Designing a helical minibinder for a SCAN box domain

A methionine on one helix of the target, a SCAN box domain-containing protein from Plakobranchidae, offers a flexible, nonpolar side chain for a binder to close around. The starting minibinder meets it with valine, leucine and tryptophan, and extends its second and third helices across a neighbouring surface of aromatic, polar and charged residues. All structures and binding effects described here come from computation, not experiment.

Target sequence: MKRYHLTEDGYRRKLRTCKPAEGESPDMFIVRIVTFLDRWIELSKTDKSYEKLKDLIVREQFMDACPEDLATSLREKDLPTLERVAKEADFFLKARNRKLCDQLRKVFQGNAQRRIDCAAA

Starting binder sequence: NEEEDDRELAGYLKILERLKKQAAKVIKALRKAPKSQRLRKRAVDLLAGVQKVMVIVSEYPGMPKDLMEELDERQMALLDEAVAAWGAKN

The predicted pose of the binder on its target:
Amino acid sequence: MKRYHLTEDGYRRKLRTCKPAEGESPDMFIVRIVTFLDRWIELSKTDKSYEKLKDLIVREQFMDACPEDLATSLREKDLPTLERVAKEADFFLKARNRKLCDQLRKVFQGNAQRRIDCAAA
Amino acid sequence: NEEEDDRELAGYLKILERLKKQAAKVIKALRKAPKSQRLRKRAVDLLAGVQKVMVIVSEYPGMPKDLMEELDERQMALLDEAVAAWGAKN
């Protein structure tokens, strides 16, 4: 029997990473997207007010962009506001002499100026 | 009222089971005729219906957690089978 990662985080990752399959129609793909979103929200037990859903979505979008160690640290602290999340993320990075985008920018290899700034890793 | 909620939940669970069975039949037929626009549209409509009823049942406080997990697994399996049916033929 196949397990589908039927947890809050599992559905969130499905929502974030799903792509249309070969030959899949737009309406079928939208059904899958809506399904992943709805299951994520239900398992998160978040109030369905606009403000609470906005906070959940922005917070998780931010954490997905973070290095795994930063995201883990932030989840452990259960911070009450996005402002506090940003402050703690900044503190975490400064203590380690890192930038939020260092690893992602190195992968994309964009700017020579960025490479010079990030060489101290 | 708790008794009313339990009766409503049972009714939605029956609807859900019927929709999942109909979706499975349509998806099976679609694998044999993957270009059928009628079967494609019907599969999408049935799976959208499944998703809506899944949300409804998940909101009842009397919904057992282990049953909800089984329903989630079945729903994901149906979605995988549908996607496979769309991409099965060249």

Each step makes one or more substitutions in the working design, the best binder so far, and is judged against it.

Step 1. M76R puts arginine in the binder's third helix, where Met76 rests against target Leu6, Tyr11 and Phe36. The substitution is predicted to be severely damaging, and no reliable binding arrangement emerges. The likely reason is that this nonpolar patch cannot compensate a charged group for the water it must shed.

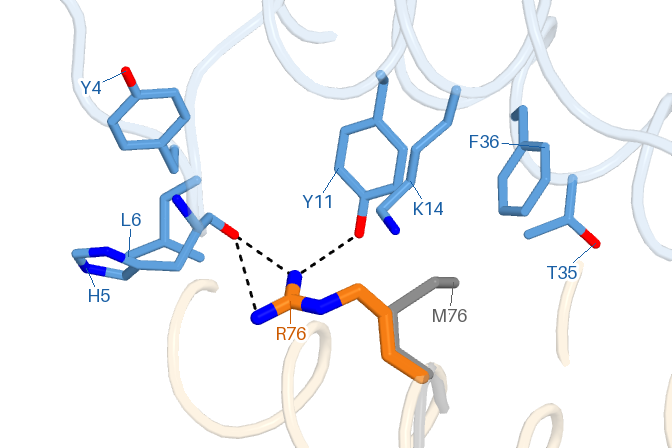
M76R near target Leu6, Tyr11 and Phe36, with the old side chain gray, the new one orange and target residues blue. Only one of the repeated predictions is pictured each time, with dashes for its possible hydrogen bonds; the description keeps to bonds found in a majority of the models.

Step 2. Q51T, E59K and V83R are made together. Binder Gln51 touches target Val34 and Thr35 and hydrogen-bonds to Asp38; binder Glu59 pairs with target Lys48, and binder Val83 lies against target Arg32. The variant comes out behind in the prediction, with its placement uncertain. Shorter reach at position 51 or repulsion at either new positive charge could be responsible.

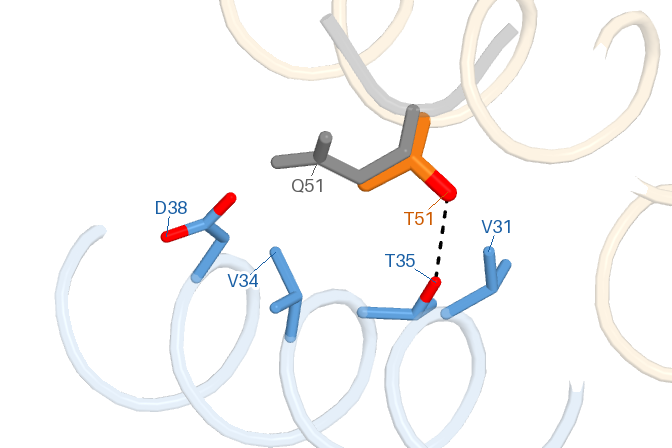
Q51T beside target Val31, Val34, Thr35 and Asp38.

Step 3. E59K is now made alone. Glu59, on the binder's second helix, forms its salt bridge with target Lys48 while sitting close to the like-charged Glu42. Predicted affinity falls. The new lysine only grazes Glu42, and binder Gln51 loses touch with target Val34. Reversing the charge apparently gives up one ion pair without establishing another.

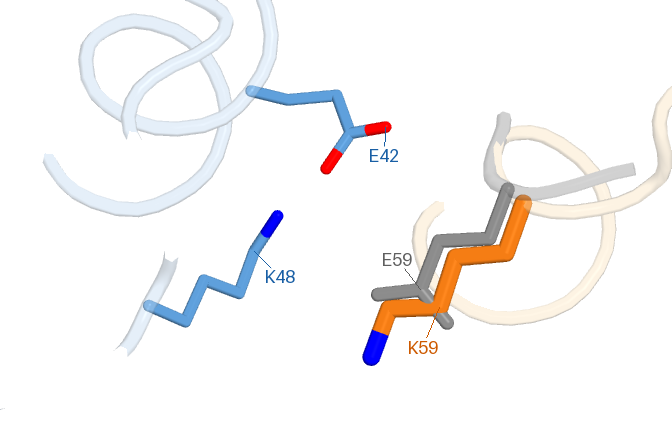
E59K with target Glu42 and Lys48.

Step 4. V44H, M76W and W86N alter both helices. Binder Val44 contacts target Asp27 and Met28, Met76 occupies the aromatic patch, and binder Trp86 covers target Gly23, Glu24 and Met28. The result is a far poorer predicted binder that cannot be placed reliably. Added polarity around Met28 and excess bulk at position 76 are both plausible causes.

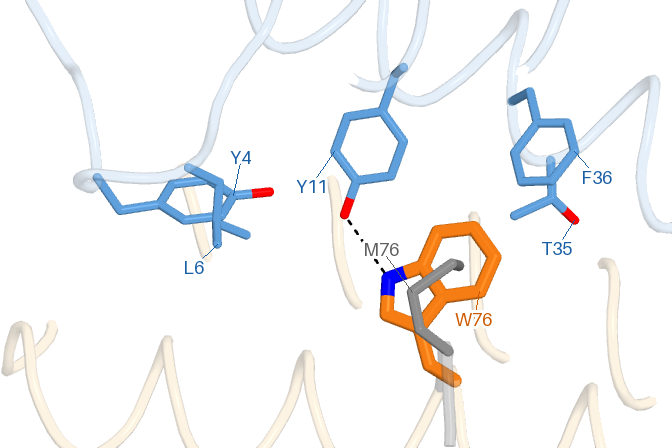
M76W among target Tyr4, Leu6, Tyr11 and Phe36.

Step 5. V44K, E59M and A82L replace the valine beside target Asp27 and Met28, the glutamate paired with Lys48, and an alanine that just reaches Met28. Predicted affinity falls sharply, leaving no dependable picture of the complex. Although lysine might pair with Asp27, it may be a poor neighbour for Met28; the lost salt bridge and larger leucine could also contribute.

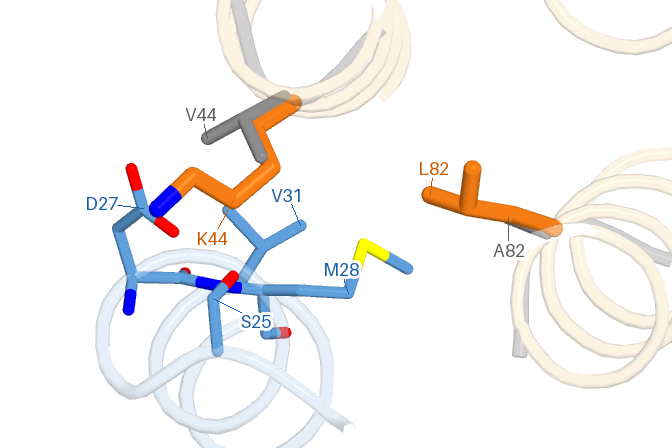
V44K and A82L, overlaid on the earlier design's pose, near target Asp27 and Met28.

Step 6. D72Y, Q75D and M76W cluster on the third helix, where Asp72 forms a salt bridge with target Arg39, Gln75 meets target Thr35, and Met76 lies on the aromatic patch. The combination comes out far behind in the prediction, and its contacts cannot be assigned. Two large rings one turn apart may crowd this surface, though no substitution is isolated.

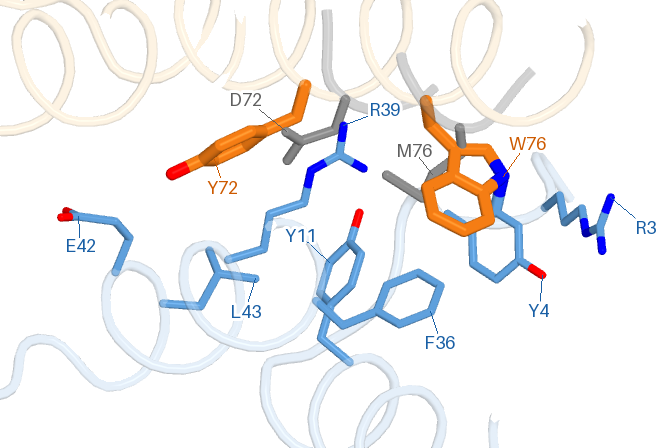
M76W and D72Y with target Tyr11, Phe36 and Arg39.

Step 7. K65E, D72S and D80E also lie along the third helix. Lys65 sits near the like-charged target Lys45, Asp72 pairs with target Arg39, and Asp80 has no lasting partner. Predicted affinity rises, and all three substitutions enter the working design. Glu65 forms a salt bridge with Lys45, Glu80 lies against and hydrogen-bonds to target Tyr4, and binder Glu69 and Glu73 gain hydrogen bonds to target His5. Ser72 only brushes target Tyr11 and Arg39, and Glu73 leaves target Leu6. Turning repulsion into attraction probably helps, but the gain belongs to the set.

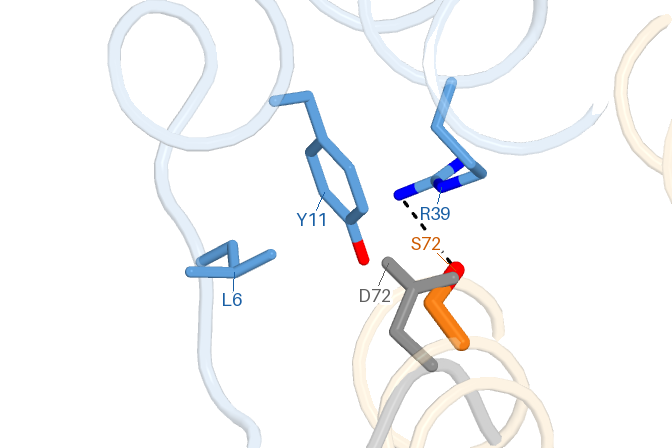
D72S near target Leu6, Tyr11 and Arg39.

Step 8. E80K reverses the charge of the glutamate that now bonds to target Tyr4. This is predicted to be highly damaging, and the binder finds no convincing position. Beyond removing the Tyr4 contact, lysine brings positive charge toward the target's Lys2 and Arg3, which may be the greater cost.

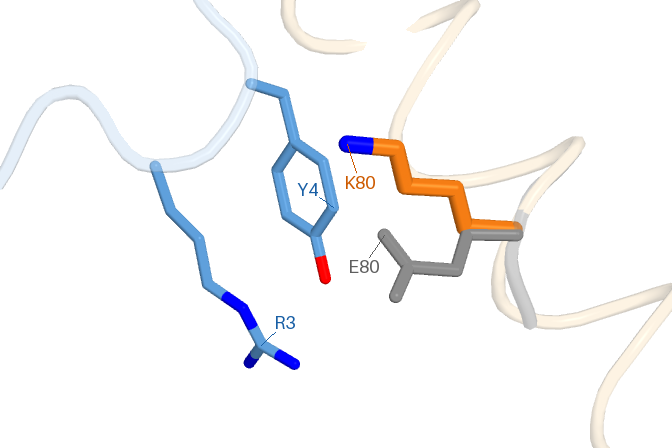
E80K, overlaid on the earlier design's pose, beside target Arg3 and Tyr4.

Step 9. V44A, Q75R and E80D change the binder residues facing target Asp27 and Met28, Thr35, and Tyr4, respectively. The variant is a much poorer predicted binder, with no trustworthy interface to inspect. Alanine would cover less of Met28, arginine could repel target Arg39, and aspartate has less reach than glutamate; these effects cannot be separated.

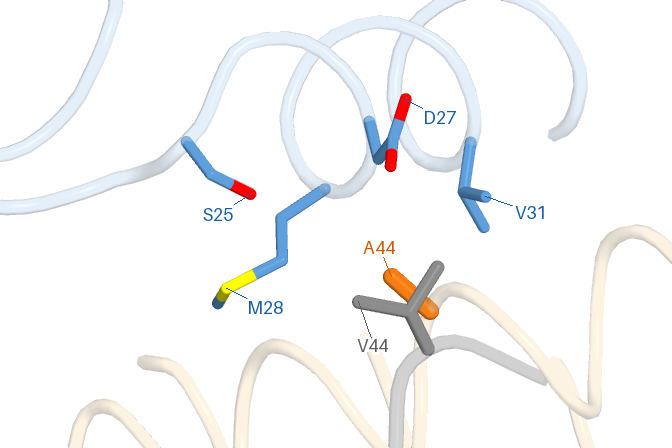
V44A near target Asp27, Met28 and Val31.

Step 10. L47A, Q51T and E65S all shorten side chains. Binder Leu47 leans on target Met28, Gln51 bonds to target Asp38 beside Val34 and Thr35, and Glu65 pairs with target Lys45. Predicted affinity falls steeply, and the binding geometry becomes uncertain. Giving up nonpolar and polar contacts at widely spaced points probably leaves too little to hold the helices on the target.

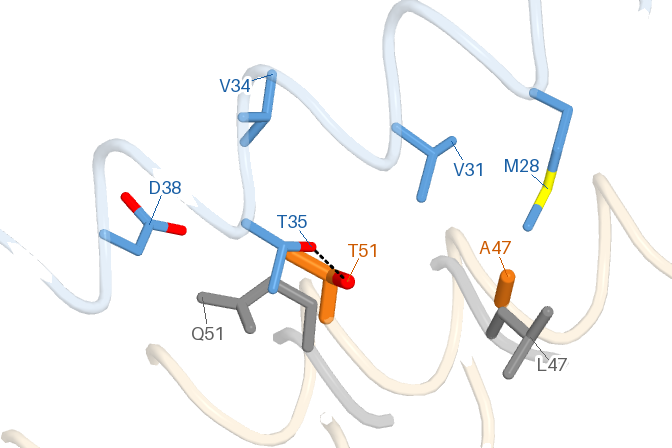
Q51T and L47A with target Met28, Val34, Thr35 and Asp38.

Step 11. E73D, L79Q and E80K replace a glutamate touching target Tyr4 and bonded to His5, a leucine against Arg32 and Thr35, and the glutamate bonded to Tyr4. Together they come out far behind in the prediction, without a well-defined complex. E80K alone has a comparable effect in step 8, so little can be inferred about its companions.

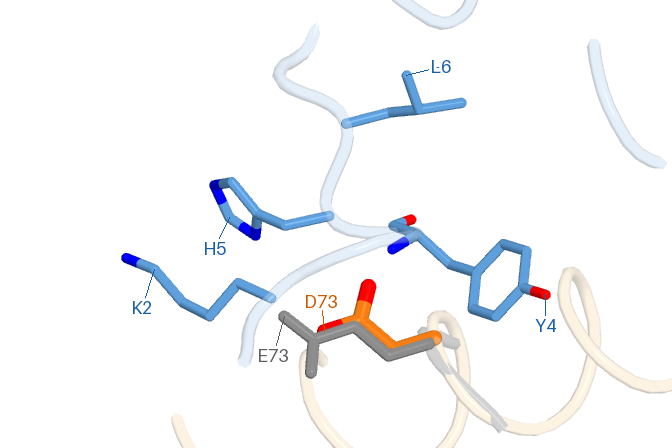
E73D, overlaid on the earlier design's pose, near target Tyr4 and His5.

Step 12. V44H by itself exchanges the valine against target Asp27 and Met28 for histidine. The change is predicted to be severely damaging, and no new contacts can be read with confidence. A compact, branched hydrocarbon apparently fits here in a way that a broader, polar ring cannot. This substitution could be enough to explain step 4.

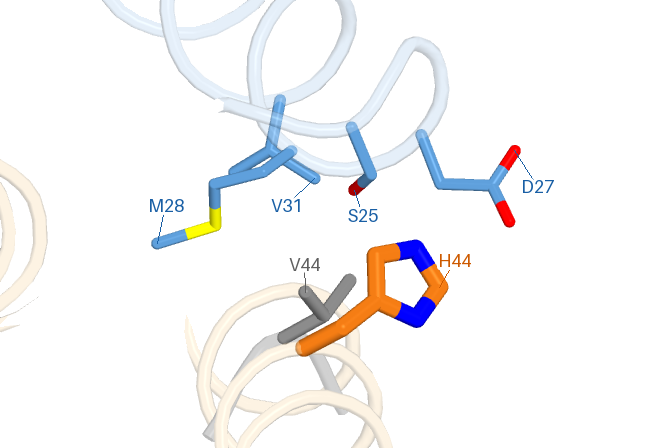
V44H beside target Ser25, Asp27, Met28 and Val31.

Step 13. V44N, E65D and V83W alter that same valine, the partner of target Lys45, and the valine against target Arg32. A far poorer predicted binder results, with its placement unresolved. Polar asparagine at position 44 is a reasonable suspect, although the shorter acid and bulky tryptophan may share the blame.

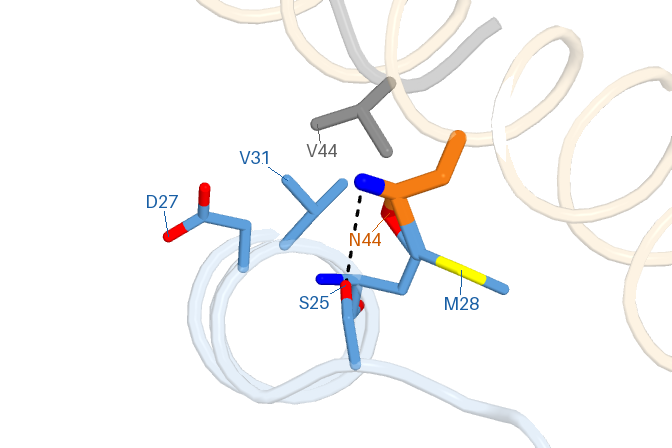
V44N with target Asp27, Met28 and Val31.

Step 14. A48I, M76L and A77Y introduce branched and aromatic side chains. Binder Ala48 scarcely reaches target Val31, Met76 now rests on target Tyr11 and Phe36, and Ala77 touches target Tyr4. Predicted affinity falls. Ile48 settles against Val31 and Tyr77 keeps the Tyr4 contact, but Leu76 meets target Leu6 in place of the two rings. Methionine's longer, unbranched chain may reach those rings better, though the leucine is not tested alone.

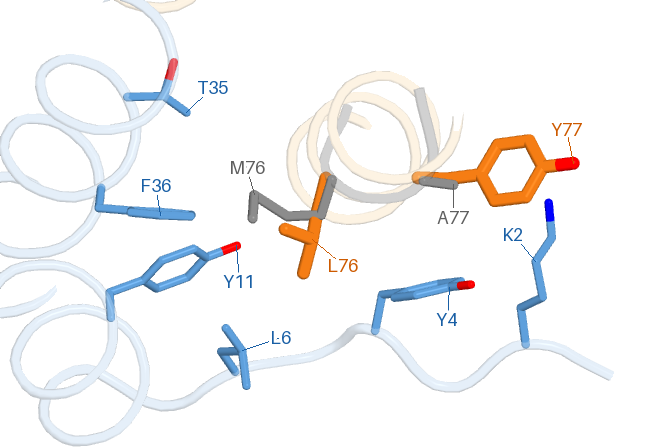
M76L and A77Y among target Tyr4, Leu6, Tyr11 and Phe36.

Step 15. E59I, E69S and V83I replace the glutamates engaging target Lys48 and His5 and enlarge the valine on Arg32. The variant comes out behind in the prediction. Ile83 spreads across target Ala21, Glu24, Met28 and Arg32, and binder Met76 gains contact with target Tyr4. However, Ile59 has no steady partner, Ser69 hardly reaches His5, and binder Glu80 loses its hydrogen bond to Tyr4. The added packing seems insufficient to repay the polar losses.

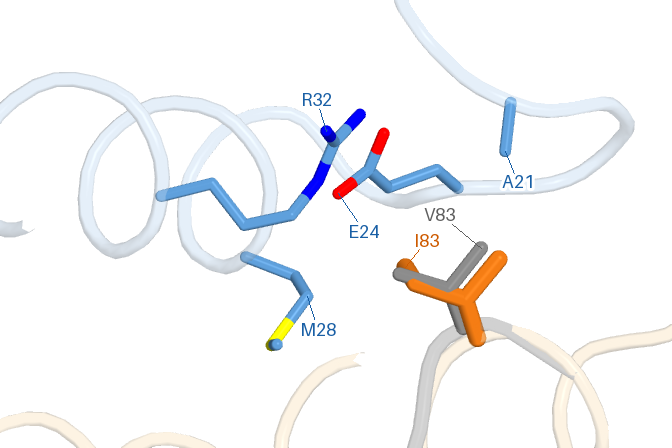
V83I with target Ala21, Glu24, Met28 and Arg32.

Step 16. A48R places a long, charged side chain where the second-helix alanine skims target Val31. It is predicted to be tolerated, with essentially no change, and the working design keeps alanine. Arg48 lies against Val31, while binder Gln51 loses target Thr35 and Glu80 loses its hydrogen bond to target Tyr4. The position apparently has room to spare, and small gains and losses may cancel.

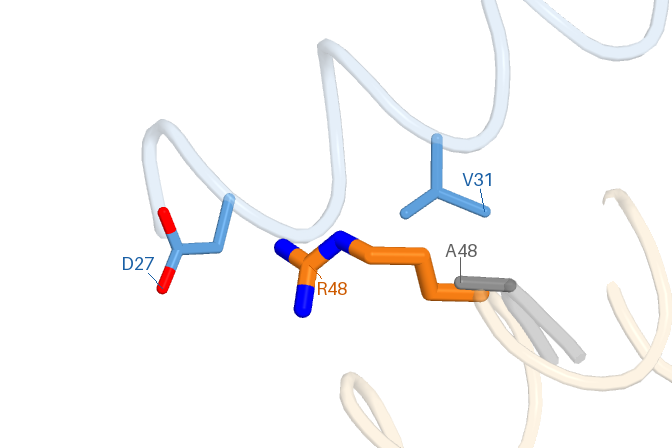
A48R near target Asp27 and Val31.

Step 17. M54K, E59A and E80R all make the binder more positive. Met54 has no regular target contact, whereas the two glutamates engage target Lys48 and Tyr4. Predicted affinity falls a long way, and no credible complex is obtained. The result agrees with steps 3 and 8 in suggesting that the target's basic regions prefer acidic neighbours.

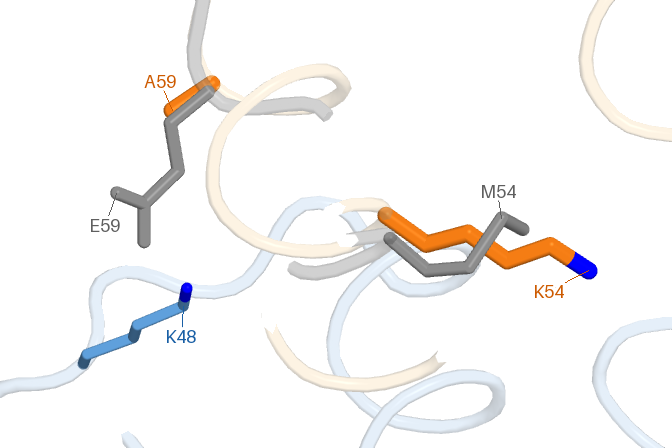
E59A and M54K, overlaid on the earlier design's pose, with target Lys48.

Step 18. W86M replaces the tryptophan near the end of the third helix, which covers target Gly23, Glu24 and Met28 and, in the working design, hydrogen-bonds to the Gly23 backbone. The substitution is predicted to be advantageous and is kept. Met86 retains contact with Glu24 and Met28, binder Arg40 takes over the bond to Gly23, and binder Val83 reaches Glu24. Binder Gln75 leaves target Thr35, and Glu80 no longer bonds to target Tyr4. A slimmer, flexible side chain may let this end of the binder settle more comfortably.

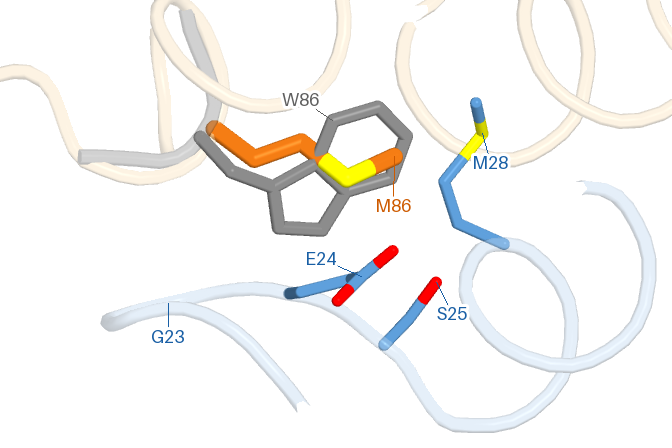
W86M beside target Gly23, Glu24, Ser25 and Met28.

Step 19. Q51N, A77E and G87A are combined. Binder Gln51 touches target Thr35 and bonds to Asp38, Ala77 rests on target Tyr4, and Gly87 lies at the edge of target Glu22 and Gly23. The variant comes out ahead in the prediction, and all three are retained. Asn51 keeps both partners and adds a hydrogen bond to target Arg39. That arginine also gains packing from binder Met54 and a bond from Gln75, while losing one from Ser72; Gln75 also returns to Thr35. Glu77 only brushes target Met1 and Arg3, as Ala87 does Glu22. The reorganisation around Arg39 is a plausible source of the gain, but no single substitution can be credited.

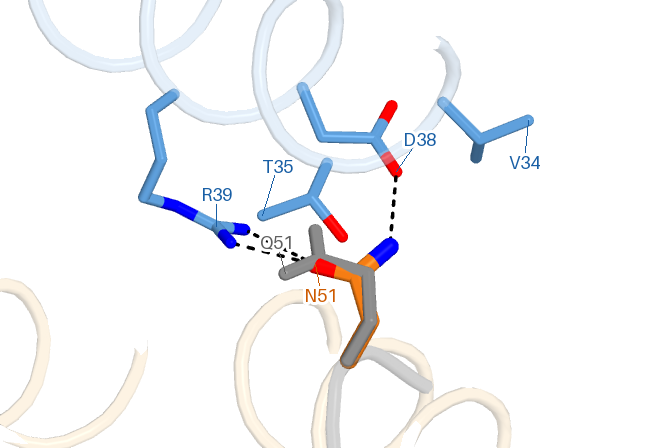
Q51N with target Val34, Thr35, Asp38 and Arg39.

The design from step 19 is the best overall and a far better predicted binder than the starting one, with a confidently modelled interface. It carries Q51N, K65E, D72S, A77E, D80E, W86M and G87A.

Final binder sequence: NEEEDDRELAGYLKILERLKKQAAKVIKALRKAPKSQRLRKRAVDLLAGVNKVMVIVSEYPGMPEDLMEELSERQMELLEEAVAAMAAKN

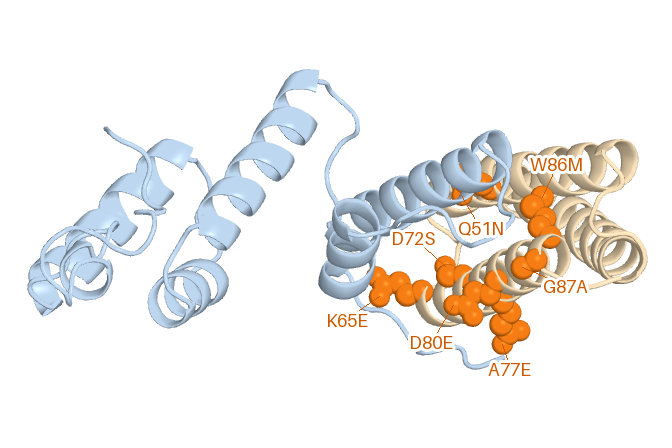
The whole final complex, with the target pale blue, the binder pale orange and side chains that differ from the start as orange spheres.

The predictions favor a close, nonpolar surround for target Met28, supplied by binder Val44, Leu47, Ala82, Val83 and Met86. Valine is strongly preferred to histidine at position 44, and methionine is preferred to tryptophan at 86. Further along the site, binder Leu79 lies against target Arg32 and Thr35, and binder Met76 reaches target Tyr11 and Phe36. Every variant that replaces Val44 or Met76 is a poorer predicted binder, although only V44H and M76R are tested singly.

Around these patches, the predictions favor polar side chains matched to their partners. Neutral amides at binder positions 51 and 75 bond to target Arg39, with Asn51 also holding Asp38. Binder Arg40 bonds to the target's Gly23 backbone, and binder Ser58 to target Glu42. Glutamates at 59 and 65 pair with target Lys48 and Lys45, and those at 69 and 73 bond to target His5. At position 80, avoiding positive charge seems to matter more than keeping the hydrogen bond to target Tyr4, which the final design lacks.

The clearest things to avoid are positive charge at binder positions 59, 76 and 80 and a bulky polar group at 44. Larger side chains and extra packing, as tried at 48 and 83, do not guarantee a predicted gain. The favored binder fits the nonpolar patches without crowding them and offers acids or amides to the basic residues around them.